Designing a nanobody against a CarD family regulator

The target is a CarD family transcriptional regulator from Georgenia: MKFVPGQVVIHPHHGPATVAQVTTRTIRDRRVRFLTLNVHDPELSVFVPTERAEEIGVRPVVDIDGARDLFKLLLAPGEEKEKVWSRRIKNSTERLRSGDIRTIAGLIRDLTRWNADKRLSFGEMKLLRDACDPFVSELAIALSTTEDEVAAMVDAAALEGTWPSIPESVLAAAS

Here is the starting nanobody, numbered sequentially along its chain: EVQLVESGGGLVQAGGSLRLSCVASGINFRLQHFAWYRQPPGNERDWVATIVLTKTTYADSVKGRFTVSRDNAKNTLYLQMNSLEPEDTATYYCWDQRKDIWGQGTLVTVSS

Computed backbone of the complex, before any changes:
Amino acid sequence: MKFVPGQVVIHPHHGPATVAQVTTRTIRDRRVRFLTLNVHDPELSVFVPTERAEEIGVRPVVDIDGARDLFKLLLAPGEEKEKVWSRRIKNSTERLRSGDIRTIAGLIRDLTRWNADKRLSFGEMKLLRDACDPFVSELAIALSTTEDEVAAMVDAAALEGTWPSIPESVLAAAS
Amino acid sequence: EVQLVESGGGLVQAGGSLRLSCVASGINFRLQHFAWYRQPPGNERDWVATIVLTKTTYADSVKGRFTVSRDNAKNTLYLQMNSLEPEDTATYYCWDQRKDIWGQGTLVTVSS
């Protein structure tokens, strides 16, 4: 993936960001390209070697079809809840750390459903927030709507098995 | 046919203001992510500003002087340029990131 200043990208853990600079530096006689990413919310700068950006999961915003696939994952049957808290938190942390949006969608689904059945631990609630915030921010951009509406769509999909009511104008544009 | 058409360029004195427009046709404007770039004479195209939803981001060289905005009802992207300097002289382009489409540009000349 080629990165240019002004481009909107998704950092898998920080959410939407704008590429502010692409600079080259020499480190031990090797030229290394760095991205400066200006994260949208919270406002902060992240510096990433360009070579590692794709490895970390920096990518474009999902398109409408990608958004539909993510809601399909939110609707899907979840994994059985591991009863041992320390294993459950470890597995959930690894899913979040993967940076893979499909894996993260499944994590959000499972944590949301488990929380509805029995309140999550503080650590699990933090994982759910850390997974949801960038996920919801990206989908708000992809669907041209608010984060509050996306959060409601995610809850409806995960808890009620309900396809989100995506505006017909947005759906028609994706065709 | 998908088109982006910039307008509003011209000659302006240093310290002046100018408002550029970019009118889009043949696309679903609301879904697009837009940016302004500029190409000074004899130089590479430089990023100016980006807008996605309501979030705006600016290159350091224009921050505080330029404002990007959009009007979804008019399918139009705007760049308000204030406190213009001779260094702002360039051809200004709008860019649709999702479609990877550029306008043809509008020339802004800032005289001292």

Every structure and binding effect we discuss is a computational prediction, not a measurement.

We begin with T54D/R98K, and given this pair, predicted binding of the nanobody to the target rises. Position 54, in CDR2, has no lasting contact as either threonine or aspartate. In CDR3, R98 hydrogen bonds to the backbone of target V62, and lysine gives that up. So the contacts don't explain the gain, and we can't credit either substitution alone. Both go into our working design, the best version so far, on which each new design is built.

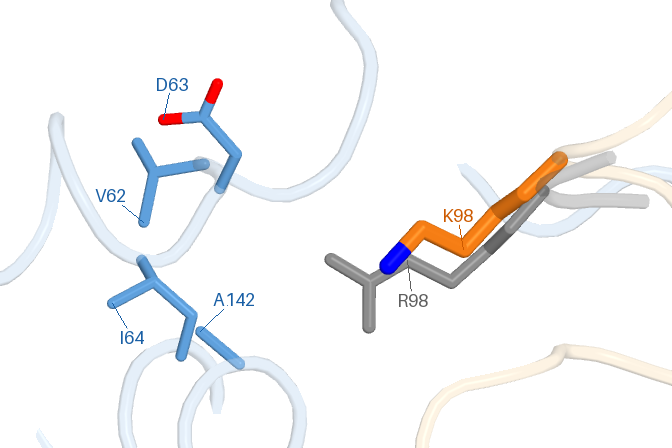
R98K beside target V62, D63, I64 and A142, with the old side chain gray, the new one orange and target residues blue. These views use one predicted model apiece and draw its polar contacts as dashes; a bond that most other predictions lack is treated as absent in the text.

Binding by the R30Y variant is predicted to trail that of the working design. In CDR1, R30 hydrogen bonds through its own backbone to target S144, and also bonds to that serine's backbone. Tyrosine keeps the first bond and loses the second, while resting against S144 and bonding to target S169. The new contacts apparently don't replace what arginine offers, and R30 stays.

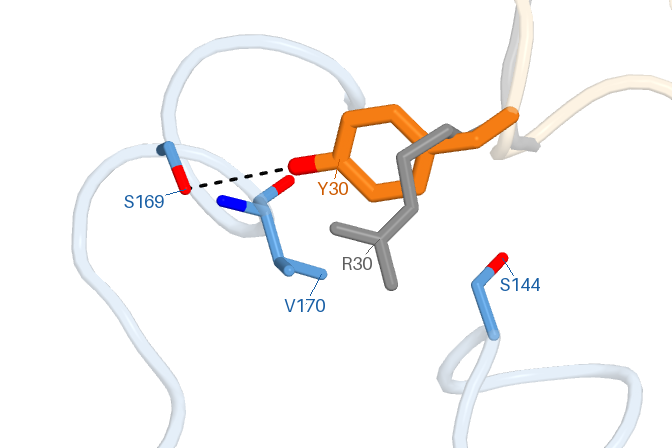
R30Y with target S144, S169 and V170.

T50N, compared with the working design, produces much looser predicted binding. T50, in CDR2, hydrogen bonds to the backbone of target G6 and sits against target T18. With asparagine, the binder can't be placed reliably, so we have no new contacts to inspect. Asparagine can hydrogen bond too, which suggests that threonine's compact, branched shape matters along with its polarity.

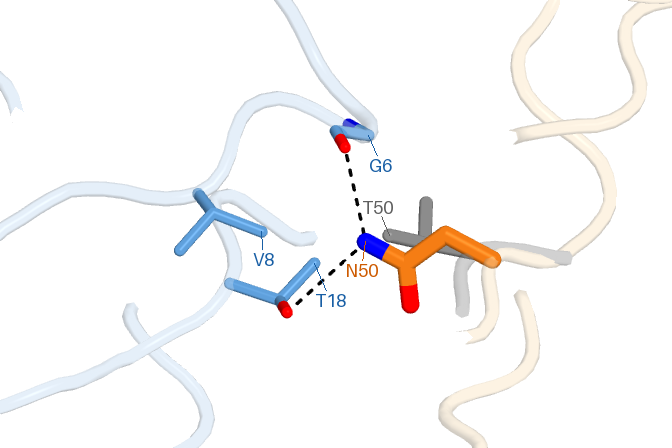
T50N with target G6, V8 and T18.

Computed affinity after V52I stands far below that of the working design. This CDR2 valine nestles against target V8 and I141, both hydrophobic. Isoleucine keeps that chemistry and adds just one carbon, yet no dependable arrangement of the complex emerges. We can infer a snug fit with little room to spare.

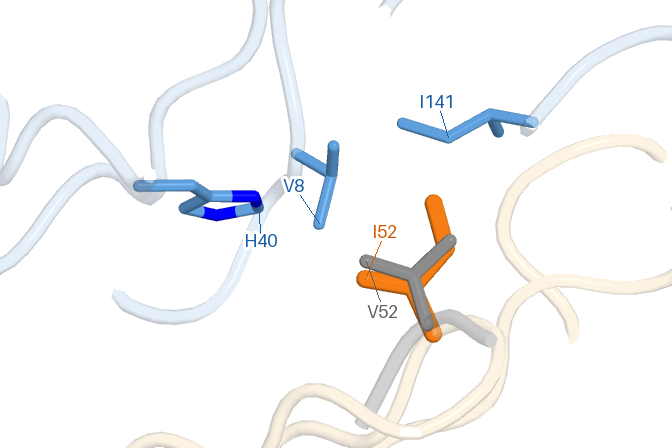
V52I with target V8, H40 and I141.

The modelled interaction between the target and the R30S/L53F variant suffers. Serine keeps the bond from its own backbone to target S144, but lacks arginine's bond to the target backbone. In CDR2, L53 covers target A140, I141 and S144, whereas phenylalanine lies over S144, T145 and T146. Leaving the hydrophobic pair for more polar neighbours may be costly, though either substitution could be responsible.

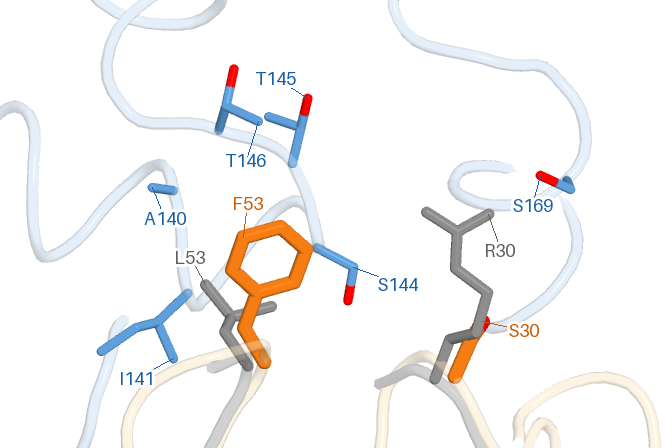
R30S/L53F with target A140, I141, S144, T145, T146 and S169.

Now take L53R, where predicted binding stays about level. Arginine still leans on target A140 and I141, and it exchanges leucine's contact with S144 for a hydrogen bond to the backbone of target T145. Its long hydrocarbon stem probably stands in for leucine while the charged tip finds a polar partner. With no clear gain, the working design keeps L53.

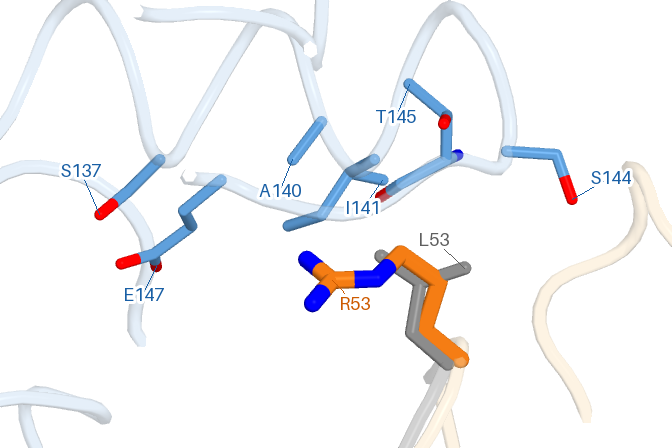
L53R with target S137, A140, I141, S144, T145 and E147.

Expected binding by the L53E/K55S variant falls far behind that of the working design. Beforehand, L53 covers target A140, I141 and S144, while K55, also in CDR2, lies against target H40, bonds to its backbone and forms a salt bridge with target E43. Afterwards, there is no trustworthy placement. A carboxylate may sit poorly on the hydrophobic patch, and serine can't make a salt bridge, but we can't separate those effects.

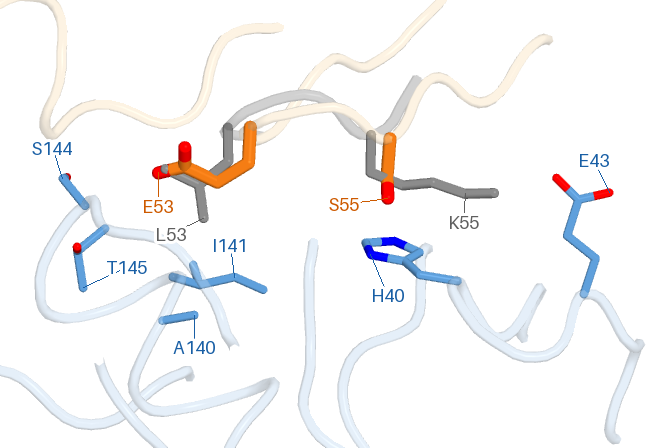
L53E/K55S with target H40, E43, A140, I141, S144 and T145.

L53G on its own produces looser modelled binding than the working design. Glycine has no side chain, and leucine's contacts with target A140, I141 and S144 disappear with nothing in their place. Because this is a single substitution, it gives us cleaner evidence that covering this end of the target helix is useful, although glycine's flexibility could also contribute.

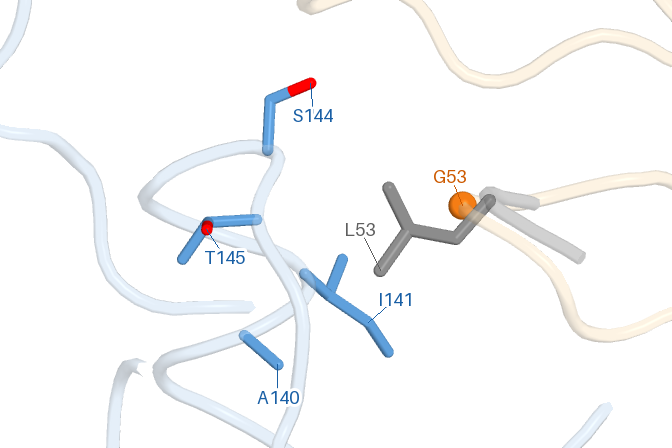
L53G with target A140, I141, S144 and T145.

After L31M/L53A, predicted affinity stands below that of the working design. In CDR1, methionine retains leucine's contacts with target V170 and A173 and adds L143 and S144. Alanine at 53 reaches only target I141, and elsewhere binder Q97 stops pressing against target V8. The result fits the idea that position 53 needs reach, though the methionine's own effect is unknown.

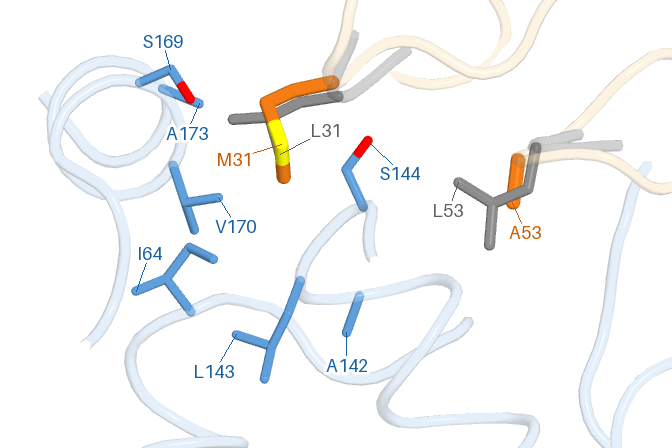
L31M/L53A with target I64, A142, L143, S144, S169, V170 and A173.

With K99E, the computed interaction with the target benefits. Neither lysine nor glutamate at this CDR3 position touches the target consistently, so direct contacts give us no explanation. Reversing the charge might alter longer-range electrostatics or the loop's preferred shape, but that is conjecture. K99E joins T54D/R98K in the working design.

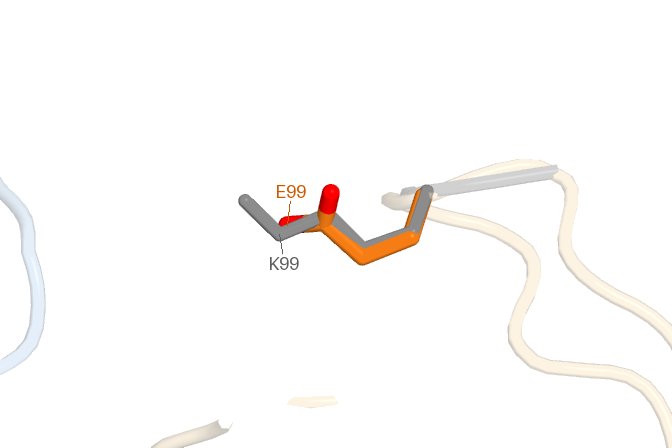
K99E, with no target residue near enough to be drawn.

Given T57A, binding to the target is expected to stay roughly level. T57, in CDR2, both touches target T18 and hydrogen bonds to it. Alanine preserves the touch without the bond. That bond seems to contribute little overall, perhaps because water can satisfy the same groups. The working design retains threonine.

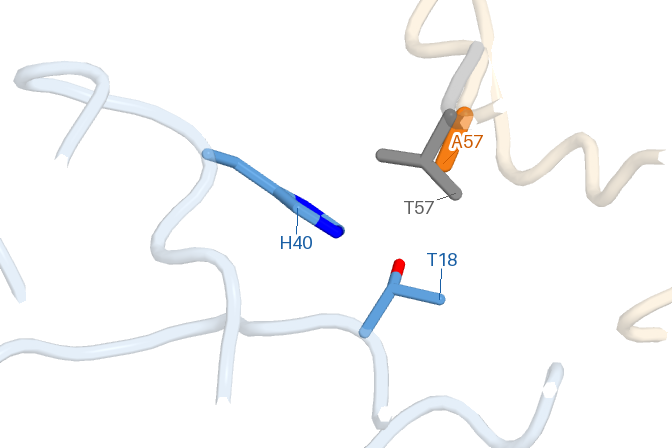
T57A with target T18 and H40.

Predicted binding by the L31R/H33Y variant surpasses that of the working design. Both positions are in CDR1. Where leucine touches target V170 and A173, arginine lies along I64 and V170 and hydrogen bonds to the backbone of V170, L171 and A172. Tyrosine at 33 keeps histidine's target partners, V8, V61 and I141. Nearby, binder N28 gains a backbone-to-backbone bond with target A173 and contact with A174, and the backbone of binder F29 bonds to target S175.

Arginine's tip is well suited to backbone carbonyls, so it plausibly helps hold the target's C-terminal tail against CDR1, while tyrosine may fill its hydrophobic site more fully. Neither is tested alone, and we carry both forward.

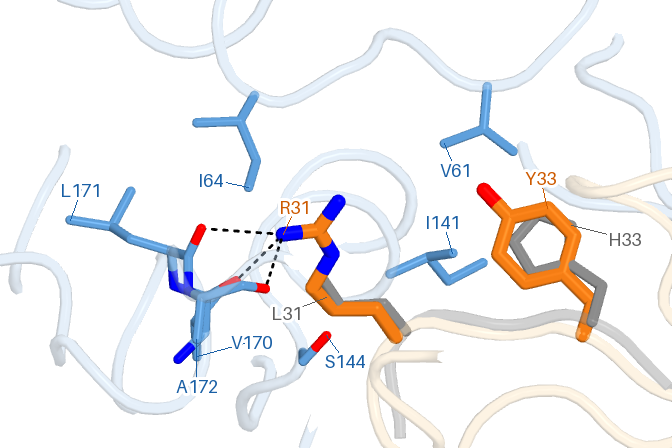
L31R/H33Y with target V61, I64, I141, S144, V170, L171 and A172.

N28E/T57S, set against this updated working design, produces far looser computed binding. In CDR1, N28 bonds to the backbone of target S169, A172 and A173 and touches A174, while glutamate holds no stable contact. Serine at 57 still touches target T18 but loses the hydrogen bond. The binder shifts, and bonds from its I27 and F29 to target S175, and from its R31 to target V170, are lost. Since alanine is tolerated at 57, suspicion falls mainly on N28E, though it isn't isolated here.

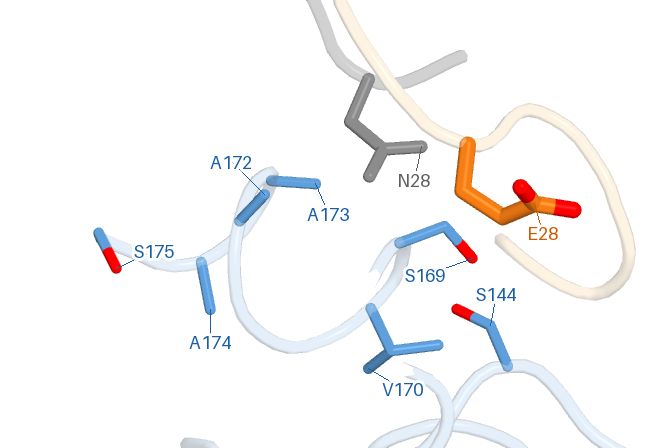
N28E with target S144, S169, V170 and A172 through S175.

Modelled affinity after V52L/Q97Y lies far below that of the working design. V52 normally meets target V8 and I141, and Q97, in CDR3, rests on target Q7 and V8 while bonding to the V8 backbone. The variant has no convincing bound arrangement. Both substitutions add bulk around the same target valine, so crowding is a reasonable guess, consistent with V52I.

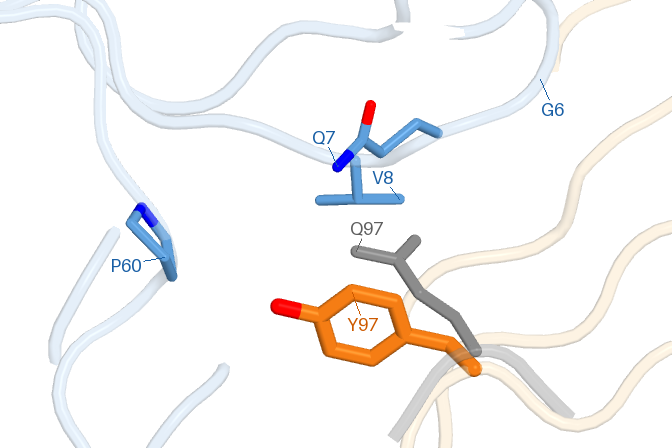
Q97Y with target G6, Q7, V8 and P60, the variant laid onto the earlier design's pose.

The predicted interaction between the target and the R31Y/Y33W variant suffers badly. Tyrosine at 31 touches target S144, S169 and V170 and bonds to S169, but arginine's bonds to the tail backbone are gone. Tryptophan at 33 keeps target V61 and I141 and loses V8. Binder I27 and N28 also lose bonds to the tail. A weakened hold on that tail may explain the result, as may an oversized ring at 33.

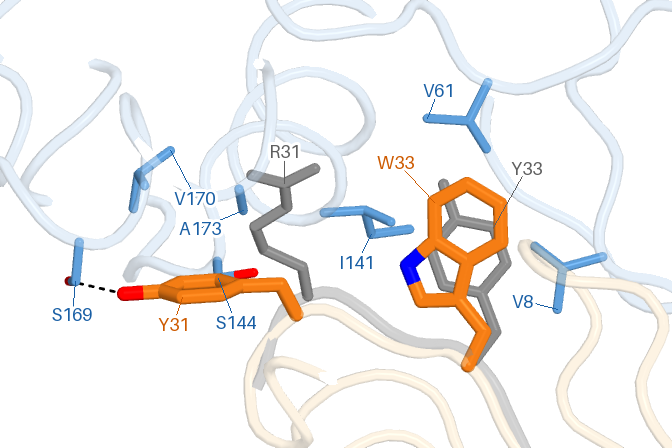
R31Y/Y33W with target V8, V61, I141, S144, S169, V170 and A173.

Given G26N/T50P, computed binding drops sharply. G26, in CDR1, only grazes target A174, whereas T50 bonds to the backbone of target G6 and sits against T18. We get no reliable picture of the variant's contacts. Proline lacks threonine's hydroxyl and can distort a strand, so it is a plausible cause, although replacing a flexible glycine could hurt as well.

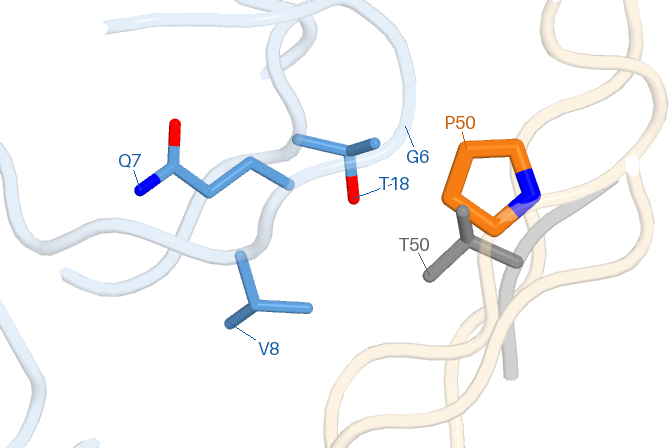
T50P with target G6, Q7, V8 and T18, the variant superimposed on the earlier design's pose.

Binding by the Q97S/D100K variant is predicted to trail the working design by a wide margin. Serine loses glutamine's contacts with target Q7 and V8, including the backbone bond, presumably because it is too short. Position 100, also in CDR3, makes no persistent contact with either charge. Binder Y33 picks up a bond to the target V8 backbone, but binder I27, N28 and F29 lose bonds to the tail. Shortening Q97 is the more direct explanation, yet the charge reversal may matter too.

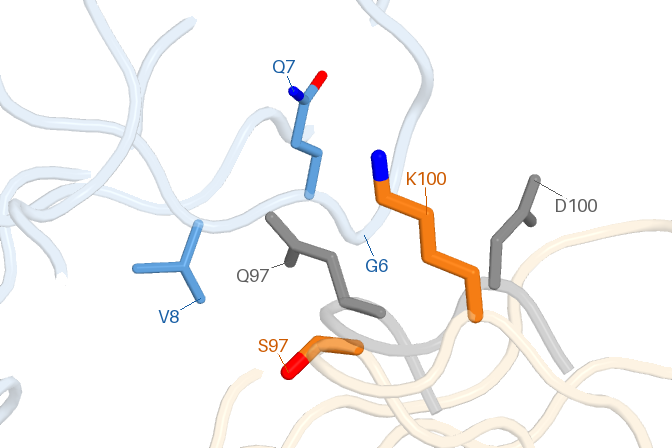
Q97S/D100K with target G6, Q7 and V8.

Y33I, compared with the working design, produces much weaker predicted binding. Tyrosine spans target V8, V61 and I141, whereas isoleucine touches only target Q7, and the binder sits in a different orientation. Hydrophobicity alone seems insufficient here. A flat ring of moderate size, as in histidine or tyrosine, probably helps seat the binder.

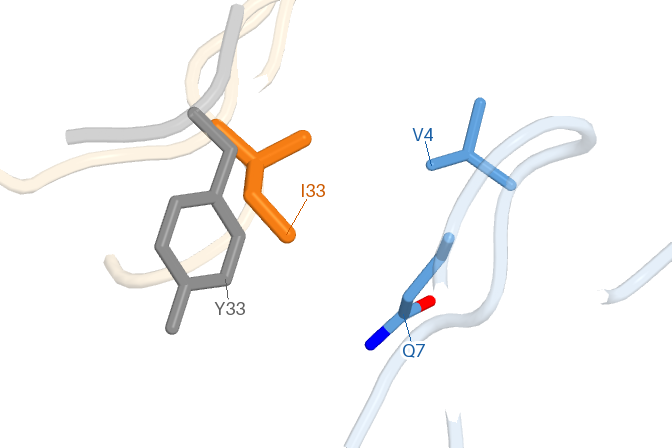
Y33I with target V4 and Q7, the old binder laid onto the new pose.

The best design overall therefore carries L31R/H33Y/T54D/R98K/K99E. It is predicted to bind far better than the starting nanobody, and its interface is modelled with confidence.

Here is its sequence: EVQLVESGGGLVQAGGSLRLSCVASGINFRRQYFAWYRQPPGNERDWVATIVLDKTTYADSVKGRFTVSRDNAKNTLYLQMNSLEPEDTATYYCWDQKEDIWGQGTLVTVSS

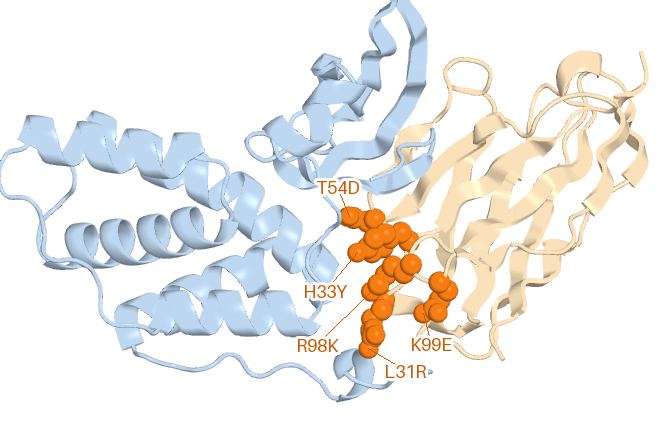
The whole final complex, with the target pale blue, the binder pale orange and side chains that differ from the start as orange spheres.

So what does this target want from a binder? The predictions favor a close fit over the hydrophobic surface formed by target V8, V61, A140 and I141. On the binder, that means a moderate aromatic ring at 33, valine at 52, and a side chain at 53 that covers both A140 and I141, as leucine and arginine do. Beside that surface, they favor binder T50 and Q97, which bond to the backbone of target G6 and V8. Framework Y37 and W47 also meet the target around P5, though neither is varied, and binder K55 rests on target H40.

At the target's tail, the predictions favor a CDR1 that hydrogen bonds to the backbone, with asparagine at 28 and arginine at 31. Binder D54, K98 and E99 accompany predicted gains without steady contacts, and position 57 tolerates alanine. The things to avoid, remembering that several are seen only in pairs, are extra bulk at 52, a tiny, aromatic or acidic residue at 53, isoleucine or tryptophan at 33, replacement of T50 or Q97, and substitutions that cost CDR1 its hold on the tail.